Biochemist: The target is a GNAT family acetyltransferase from Promicromonosporaceae: MTATATLPAPTGPEGLTVDAVAWDDPVAAGLRAAQEAEMAMRYGGVDEAPAIDPRSIVVTLVARLDGRPVGSVAVRDVSGTDDRRGRGTTHPAATGEVKRLYVDGDARGRGVARRLMGELERSARQVGFRRFVLETGTAQPEAIALYEAIGYEPIESFGDHTGFEQQRCYGKRI

The starting design is a 73-residue minibinder: DLLKEFFKGLGLTDEEAKVVMKLFEMMLKKFFNSSFDDDESFEDRWKKFLKKFLKKADAFLDYKKASKKSSSQ

This is the structural model for those sequences.
């Protein structure tokens, strides 16, 4: 077990790299399509969300194990936008919403998602974000366990999934 | 099943065809369950649906091709 002494470095399995890409990068888009296929297999095609405006995307990351793409995540800027809680409130300044965290099934349990989230937080912090929010499903206990382990806490539901009994929202000051 | 055989005729593996079929089914379900904007014709909505589906299927297949290259290297 080895750690650097100069700054917190992303940790993960050997051969794991994380790179920033455009939202419409073909590999990132392919991982999102794989996620959608998997969600359809697990949940029977539940309508998750309206289309994301690509111009709101701040960072998109792709993780690779030994050059093989295995996961992705993005964050969009929701600062000052309607939080869809039904009372006219908005998300605070400097708020990012984590979107489309996905790790391919063959790569799970190897620290990839934790590494992606750490790099996402680091990248967003560098451009001035101070908090992240996200939504996840109660049928995804491994995602909930991850978010709690890296310091996310439950928050009041927001977004287009308000009212879905099987959805949870989480937040973290980053 | 006829659509599945069509995709296999395009050179997809059984696994690829199954996944693409599931994506189509999921997106079709959403298309028919969506609230309609009264200002958009069914034909325009259908064309947009097909364009989105084909784009998503291409992205998935390109990802699977990239994933397979590590085994042949």
């Amino acid at each position: 077990m080895t750690a650097t002494a100069t700054l917190p470095a992303p940790t993960g399995p050997e051969g794991l790299t994380v790179d920033a890409v455009a939202w419409d990068d073909p590999v990132a888009a392919g991982l999102r399509a794989a996620q959608e296929a998997e969600m359809a297999m697990r949940y029977g095609g539940v309508d998750e969300a309206p289309a994301i405006d690509p111009r709101s995307i701040v960072v998109t990351l792709v993780a690779r194990l030994d050059g093989r793409p295995v996961g992705s995540v993005a964050v969009r800027d929701v600062s000052g936008t309607d939080d869809r809680r039904g009372r006219g409130t908005t998300h605070p300044a400097a708020t990012g919403e984590v979107k489309r965290l996905y790790v391919d099934g063959d790569a799970r349990g190897r620290g990839v998602a934790r590494r992606l989230m750490g790099e996402l937080e680091r990248s967003a912090r560098q451009v001035g974000f101070r908090r992240f929010v996200l939504e996840t499903g109660t049928a995804q206990p491994e995602a909930i366990a991850l978010y709690e382990a890296i310091g996310y806490e439950p928050i009041e539901s927001f977004g287009d999934h308000t009212g879905f009994e099987q959805q949870r929202c989480y937040g973290k000051r980053i | 099943d006829l659509l599945k055989e069509f995709f296999k005729g395009l050179g997809l593996t059984d696994e690829e065809a199954k996944v693409v079929m599931k994506l189509f089914e999921m997106m079709l379900k959403k298309f028919f369950n969506s609230s309609f904007d009264d200002d958009e014709s069914f034909e325009d909505r259908w064309k947009k649906f097909l364009k989105k589906f084909l784009k998503k299927a291409d992205a998935f297949l390109d990802y699977k091709k990239a994933s397979k290259k590590s085994s042949s290297q």

What does the site look like?

Structural biologist: It takes in a helical stretch of the target from P26 to M41, rich in small residues but also carrying L31 and E36. Around it are the target's loop residues V46, D47, E48, D66, G67 and D104, and strand residues R68 and P69. All the structures and binding changes here are computed predictions, not measurements.

Biochemist: What's the verdict on the binder substitutions L23R, K30R and F60V?

Structural biologist: Unfavourable, with weaker predicted binding. L23R puts a charge in place of a hydrophobic side chain in helix 2, K30R keeps its charge, and F60V removes an aromatic ring from helix 3. Losing nonpolar surface may hurt, but neither design docks reliably enough to tell. The start remains our baseline, the best design so far, on which each variant is built.

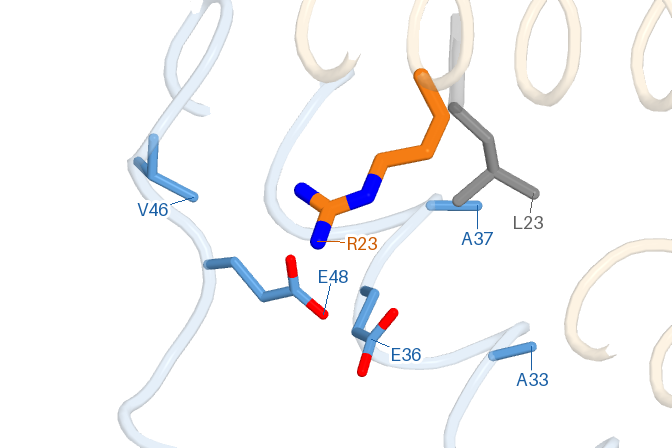
Binder substitution L23R near target A33, E36 and A37, with the old side chain gray, the new one orange and target residues blue. Each close-up shows one of several predicted models, with close polar atoms joined by dashes; the text counts only contacts that most of the models share.

Biochemist: True or false: with K56N, the binder no longer binds as well as the baseline.

Structural biologist: True, it's predicted to bind less well, so K56 stays. A long, positive side chain in helix 3 becomes a short, neutral one less suited to helices. Either charge or helix stability could matter, though neither design has a dependable placement to judge from.

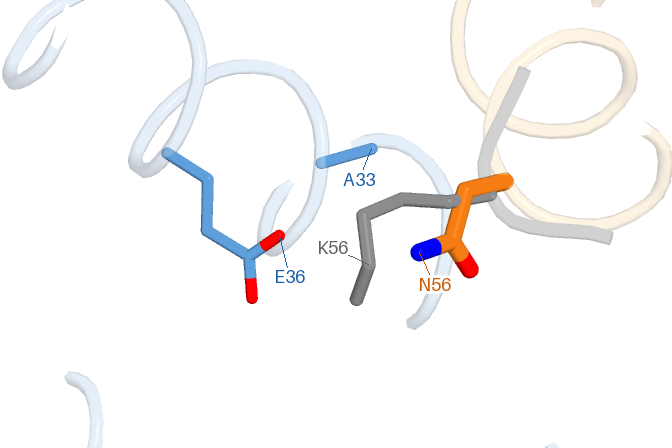
Binder substitution K56N with target A33 and E36.

Biochemist: Will L23G, K29E and K30R let the binder engage the target more strongly?

Structural biologist: No, less strongly in the prediction, and they're dropped. All sit in helix 2, where glycine removes a hydrophobic side chain and may loosen the backbone, while K29E reverses a charge. The docking is still uncertain, so contacts can't explain the result.

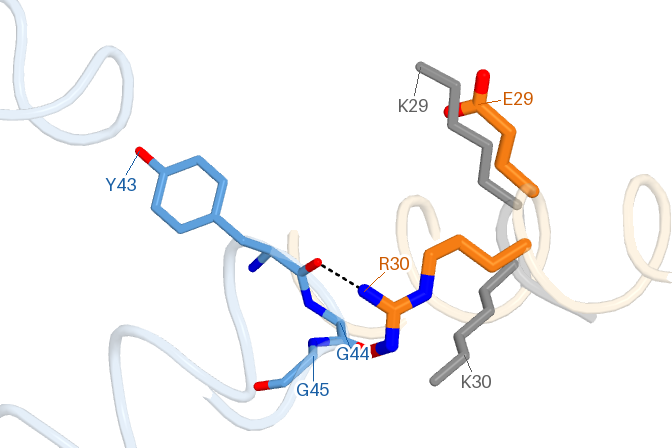
Binder substitutions K30R and K29E with target Y43, G44 and G45, the old binder superimposed on the new pose.

Biochemist: What's the verdict on K29I with A59P?

Structural biologist: Unfavourable: modelled binding weakens, and the baseline stands. K29I trades a charge for a branched hydrophobic group in helix 2, and A59P puts proline within helix 3. Proline tends to disrupt helices, which makes it a suspect, but it isn't tested alone and the binder's position remains unresolved.

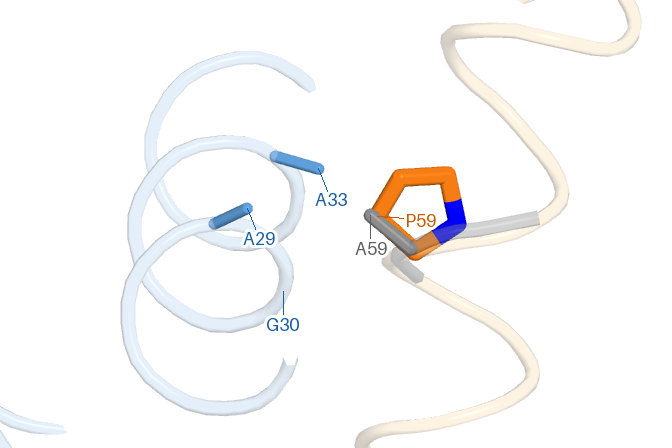
Binder substitution A59P with target A29, G30 and A33.

Biochemist: True or false: S70T leaves the binder binding less well than the baseline.

Structural biologist: False; it's expected to bind about as well. Threonine keeps the hydroxyl and adds a methyl near the end of helix 3. There's no well-defined interface before or after this modest change, and we keep S70.

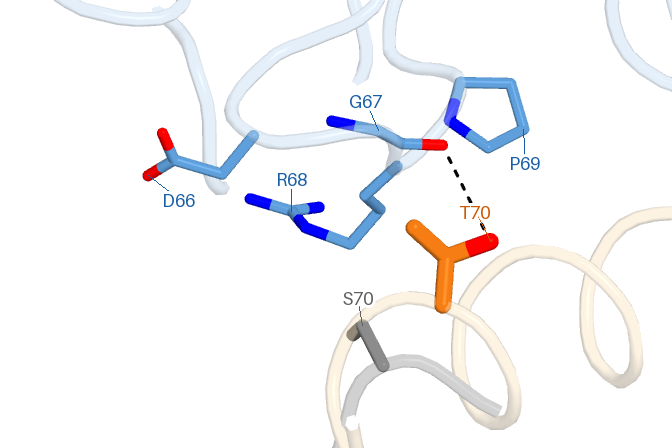
Binder substitution S70T with target D66, G67, R68 and P69.

Biochemist: Will M26I let it engage more strongly?

Structural biologist: Yes, more strongly, the model says. The binder now takes up a definite position, with its I26, in helix 2, against target E36 and V46. Isoleucine is branched and less flexible than methionine, so it may fit more firmly against the valine and the glutamate's nonpolar stem. M26I enters the baseline.

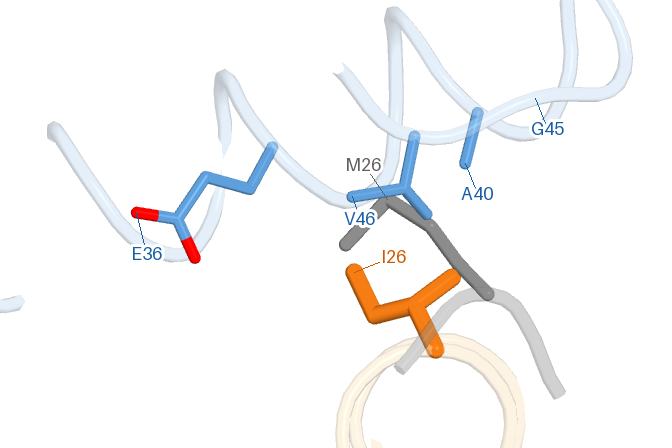
Binder substitution M26I with target E36, A40, G45 and V46.

Biochemist: And the verdict on V19E with Y63L?

Structural biologist: Very unfavourable, with far weaker predicted binding. In the baseline, binder V19 in helix 2 grazes target A37 and M41. Binder Y63 in helix 3 rests against target G30, L31 and P69 and hydrogen-bonds to D104. Leucine has neither the ring nor the hydroxyl, and glutamate brings charge to a nonpolar patch. Either could explain why the variant loses its defined placement, and neither is kept.

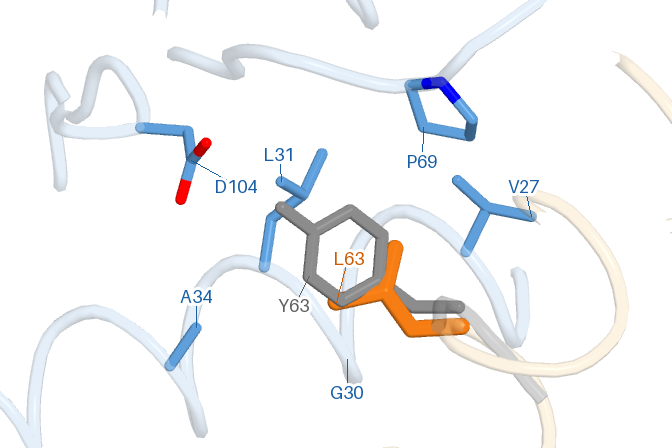
Binder substitution Y63L with target G30, L31, P69 and D104.

Biochemist: True or false: with L10M, L12I and N33K, binding falls short of the baseline.

Structural biologist: False; it's predicted to bind better, and all three carry forward. The first two are conservative hydrophobic swaps in helix 1 and the following loop, while N33K adds a positive charge to helix 2. None of these positions touches the target consistently, before or after. Binder K18 even eases off target M41, and binder I26 loses target V46, so the contacts don't account for the gain.

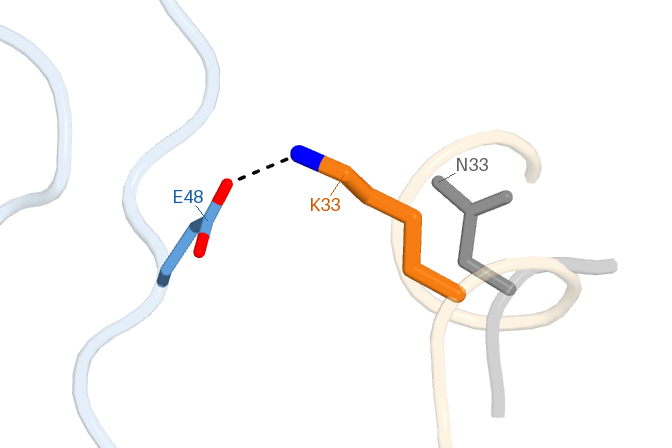
Binder substitution N33K with target E48.

Biochemist: Will K18S and K22D give the binder a stronger hold?

Structural biologist: No, a far weaker one by prediction, so both lysines stay. In the baseline's helix 2, K18 only brushes target M41, whereas K22 lies across target A37, A40 and M41. Lysine's long hydrocarbon stem can cover such a nonpolar surface, while aspartate is short and holds its charge near the backbone. The variant has no reliable docking, and I suspect K22D more, though the pair can't separate the effects.

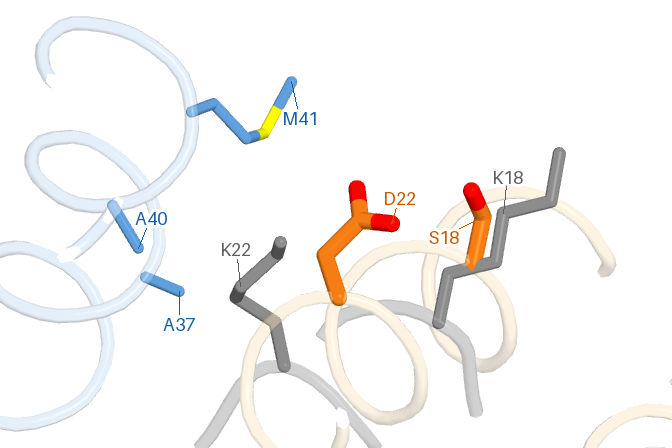
Binder substitutions K22D and K18S with target A37, A40 and M41.

Biochemist: What's the verdict on K22A alone?

Structural biologist: Strongly unfavourable: computed binding is far weaker, and the placement again becomes uncertain. Alanine suits helices and adds no negative charge, so losing the lysine is enough. Probably neither alanine nor aspartate can reach across target A37, A40 and M41, although the positive charge may also count. We keep K22.

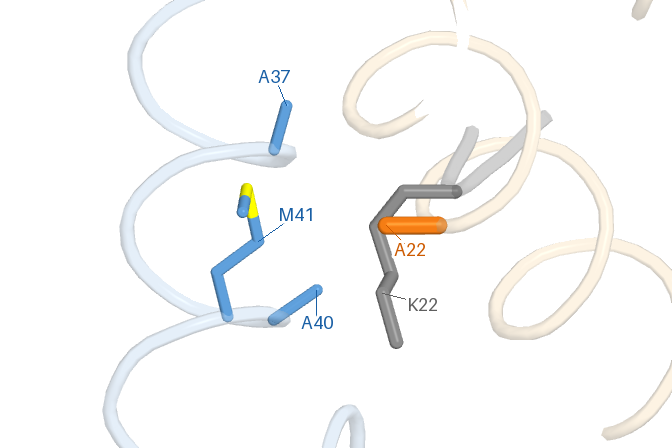
Binder substitution K22A with target A37, A40 and M41.

Biochemist: True or false: with I26V, K33F and Y63S, it no longer binds as well as the baseline.

Structural biologist: True, it's modelled to bind far less well, with no trustworthy placement. Valine shortens the side chain that meets target E36 and A40. Serine removes the ring that lies on target G30, L31 and P69, and its hydroxyl probably can't reach D104. K33F replaces a residue with no lasting contact. Both variants lacking binder Y63 fare very badly, which suggests it matters, though each has other substitutions. The baseline is unchanged.

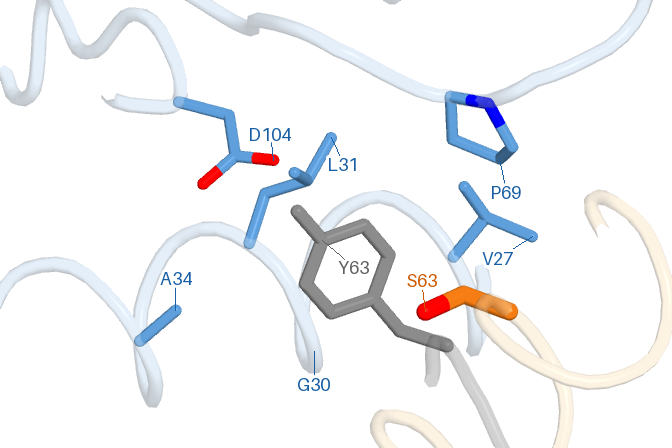
Binder substitution Y63S with target G30, L31, P69 and D104.

Biochemist: Will K18T, K30D and K33F let it engage more strongly?

Structural biologist: No, far less strongly in the model, and none is retained. The variant has no settled position, yet these helix 2 lysines make little contact in the baseline: K18 skims target M41, K30 skims target A49, and K33 has no regular partner. Charge is a plausible explanation, since removing three lysines and adding an aspartate should suit the target's acidic D47 and E48 poorly.

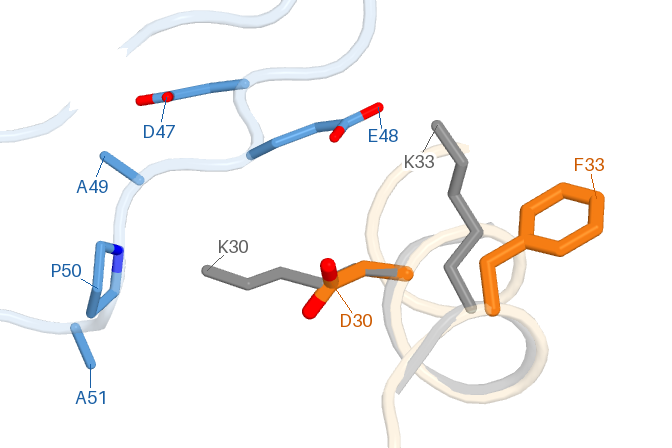
Binder substitutions K30D and K33F with target D47, E48 and A49, the variant superimposed on the earlier design's pose.

Biochemist: What's the verdict on K33F with A66I?

Structural biologist: Unfavourable, with weaker binding expected, so both are set aside. Binder position 33 still has no consistent partner, and position 66 in helix 3 meets target P69 as either residue. The contacts shift elsewhere. Binder V19 and F60 gain target A37, and binder K56 gains target E36, while binder K22, L23 and I26 lose target A37, A33 and E36, respectively. The bulkier isoleucine may nudge the binder out of register, but the lost charge could also contribute.

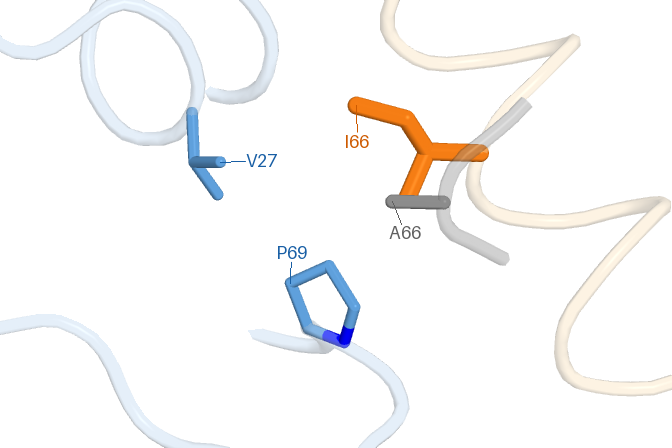
Binder substitution A66I with target V27 and P69.

Biochemist: True or false: L2P, S70A and S71A leave it binding less well than the baseline.

Structural biologist: False; predicted binding improves, and this becomes the baseline. In helix 3, binder A70 settles against target G67 and R68, where serine made no persistent contact. Binder positions 2, in helix 1, and 71 have no steady partner in either design. Alanine favours helices more than serine does, so it may firm up the end of helix 3, but no single substitution can take the credit.

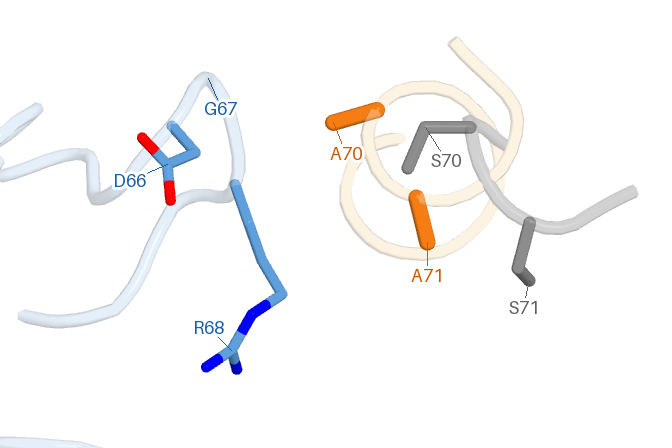
Binder substitutions S70A and S71A with target D66, G67 and R68.

Biochemist: Will D62V and S67A let it engage more strongly?

Structural biologist: Yes, more strongly by prediction, and both are kept. In helix 3, binder V62 meets target P26, whereas the aspartate had no stable contact. Binder A67 keeps serine's contact with target R68 and adds P69. Nonpolar side chains plausibly suit those proline rings better, though their separate contributions are unknown. Elsewhere, binder K33 gains a salt bridge to target E48.

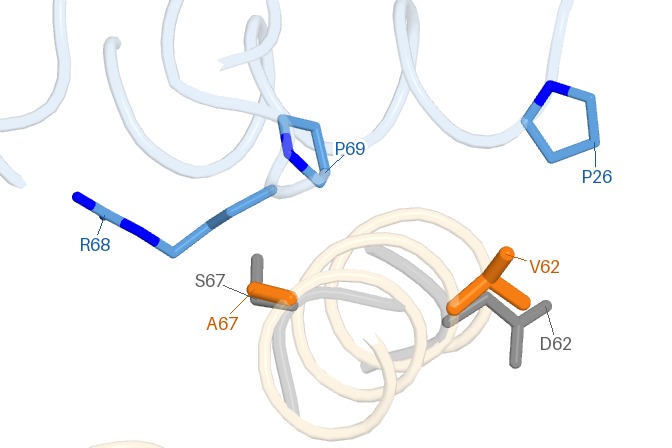
Binder substitutions S67A and D62V with target P26, R68 and P69.

Biochemist: Which design is best overall?

Structural biologist: The one carrying L2P, L10M, L12I, M26I, N33K, D62V, S67A, S70A and S71A. It has a confidently modelled interface and is predicted to bind far better than the start: DPLKEFFKGMGITDEEAKVVMKLFEIMLKKFFKSSFDDDESFEDRWKKFLKKFLKKADAFLVYKKAAKKAASQ

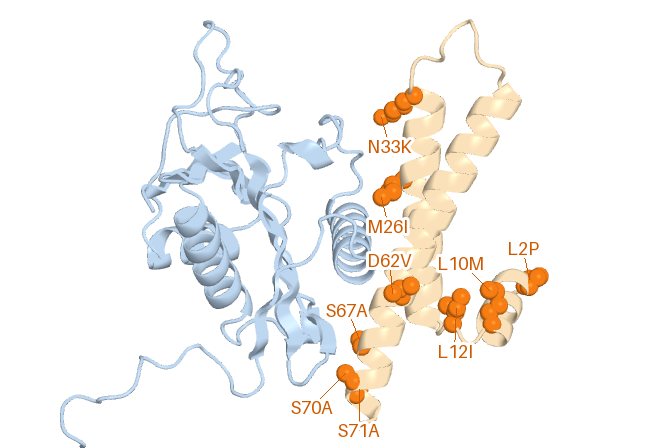
The whole final complex, with the target pale blue, the binder pale orange and side chains that differ from the start as orange spheres.

Biochemist: So what does this target want from a binder?

Structural biologist: The predictions favour a largely nonpolar face on helices 2 and 3, with positive charges beside the target's acidic residues. Single substitutions give the clearest support to three binder residues: branched I26 against target E36 and A40, long K22 across target A37, A40 and M41, and K56, which in the final design touches target A33 and forms a salt bridge with E36.

Grouped substitutions point to binder Y63, with its ring on target G30, L31 and P69 and its hydrogen bond to D104. The binder's hydrophobic L23 and F60 cover target alanines, its K29 and K30 lie against target V46, and its K33 pairs with target E48. Along helix 3, the predictions favour compact nonpolar side chains: A59 against target A29, V62 against target P26, and A66, A67 and A70 along target G67 to P69.

They argue against shortening binder K22 or K56. Less certainly, because those substitutions come in groups, they disfavour losing Y63, L23 or F60, making helix 2 more acidic, putting proline within helix 3, or adding bulk at position 66.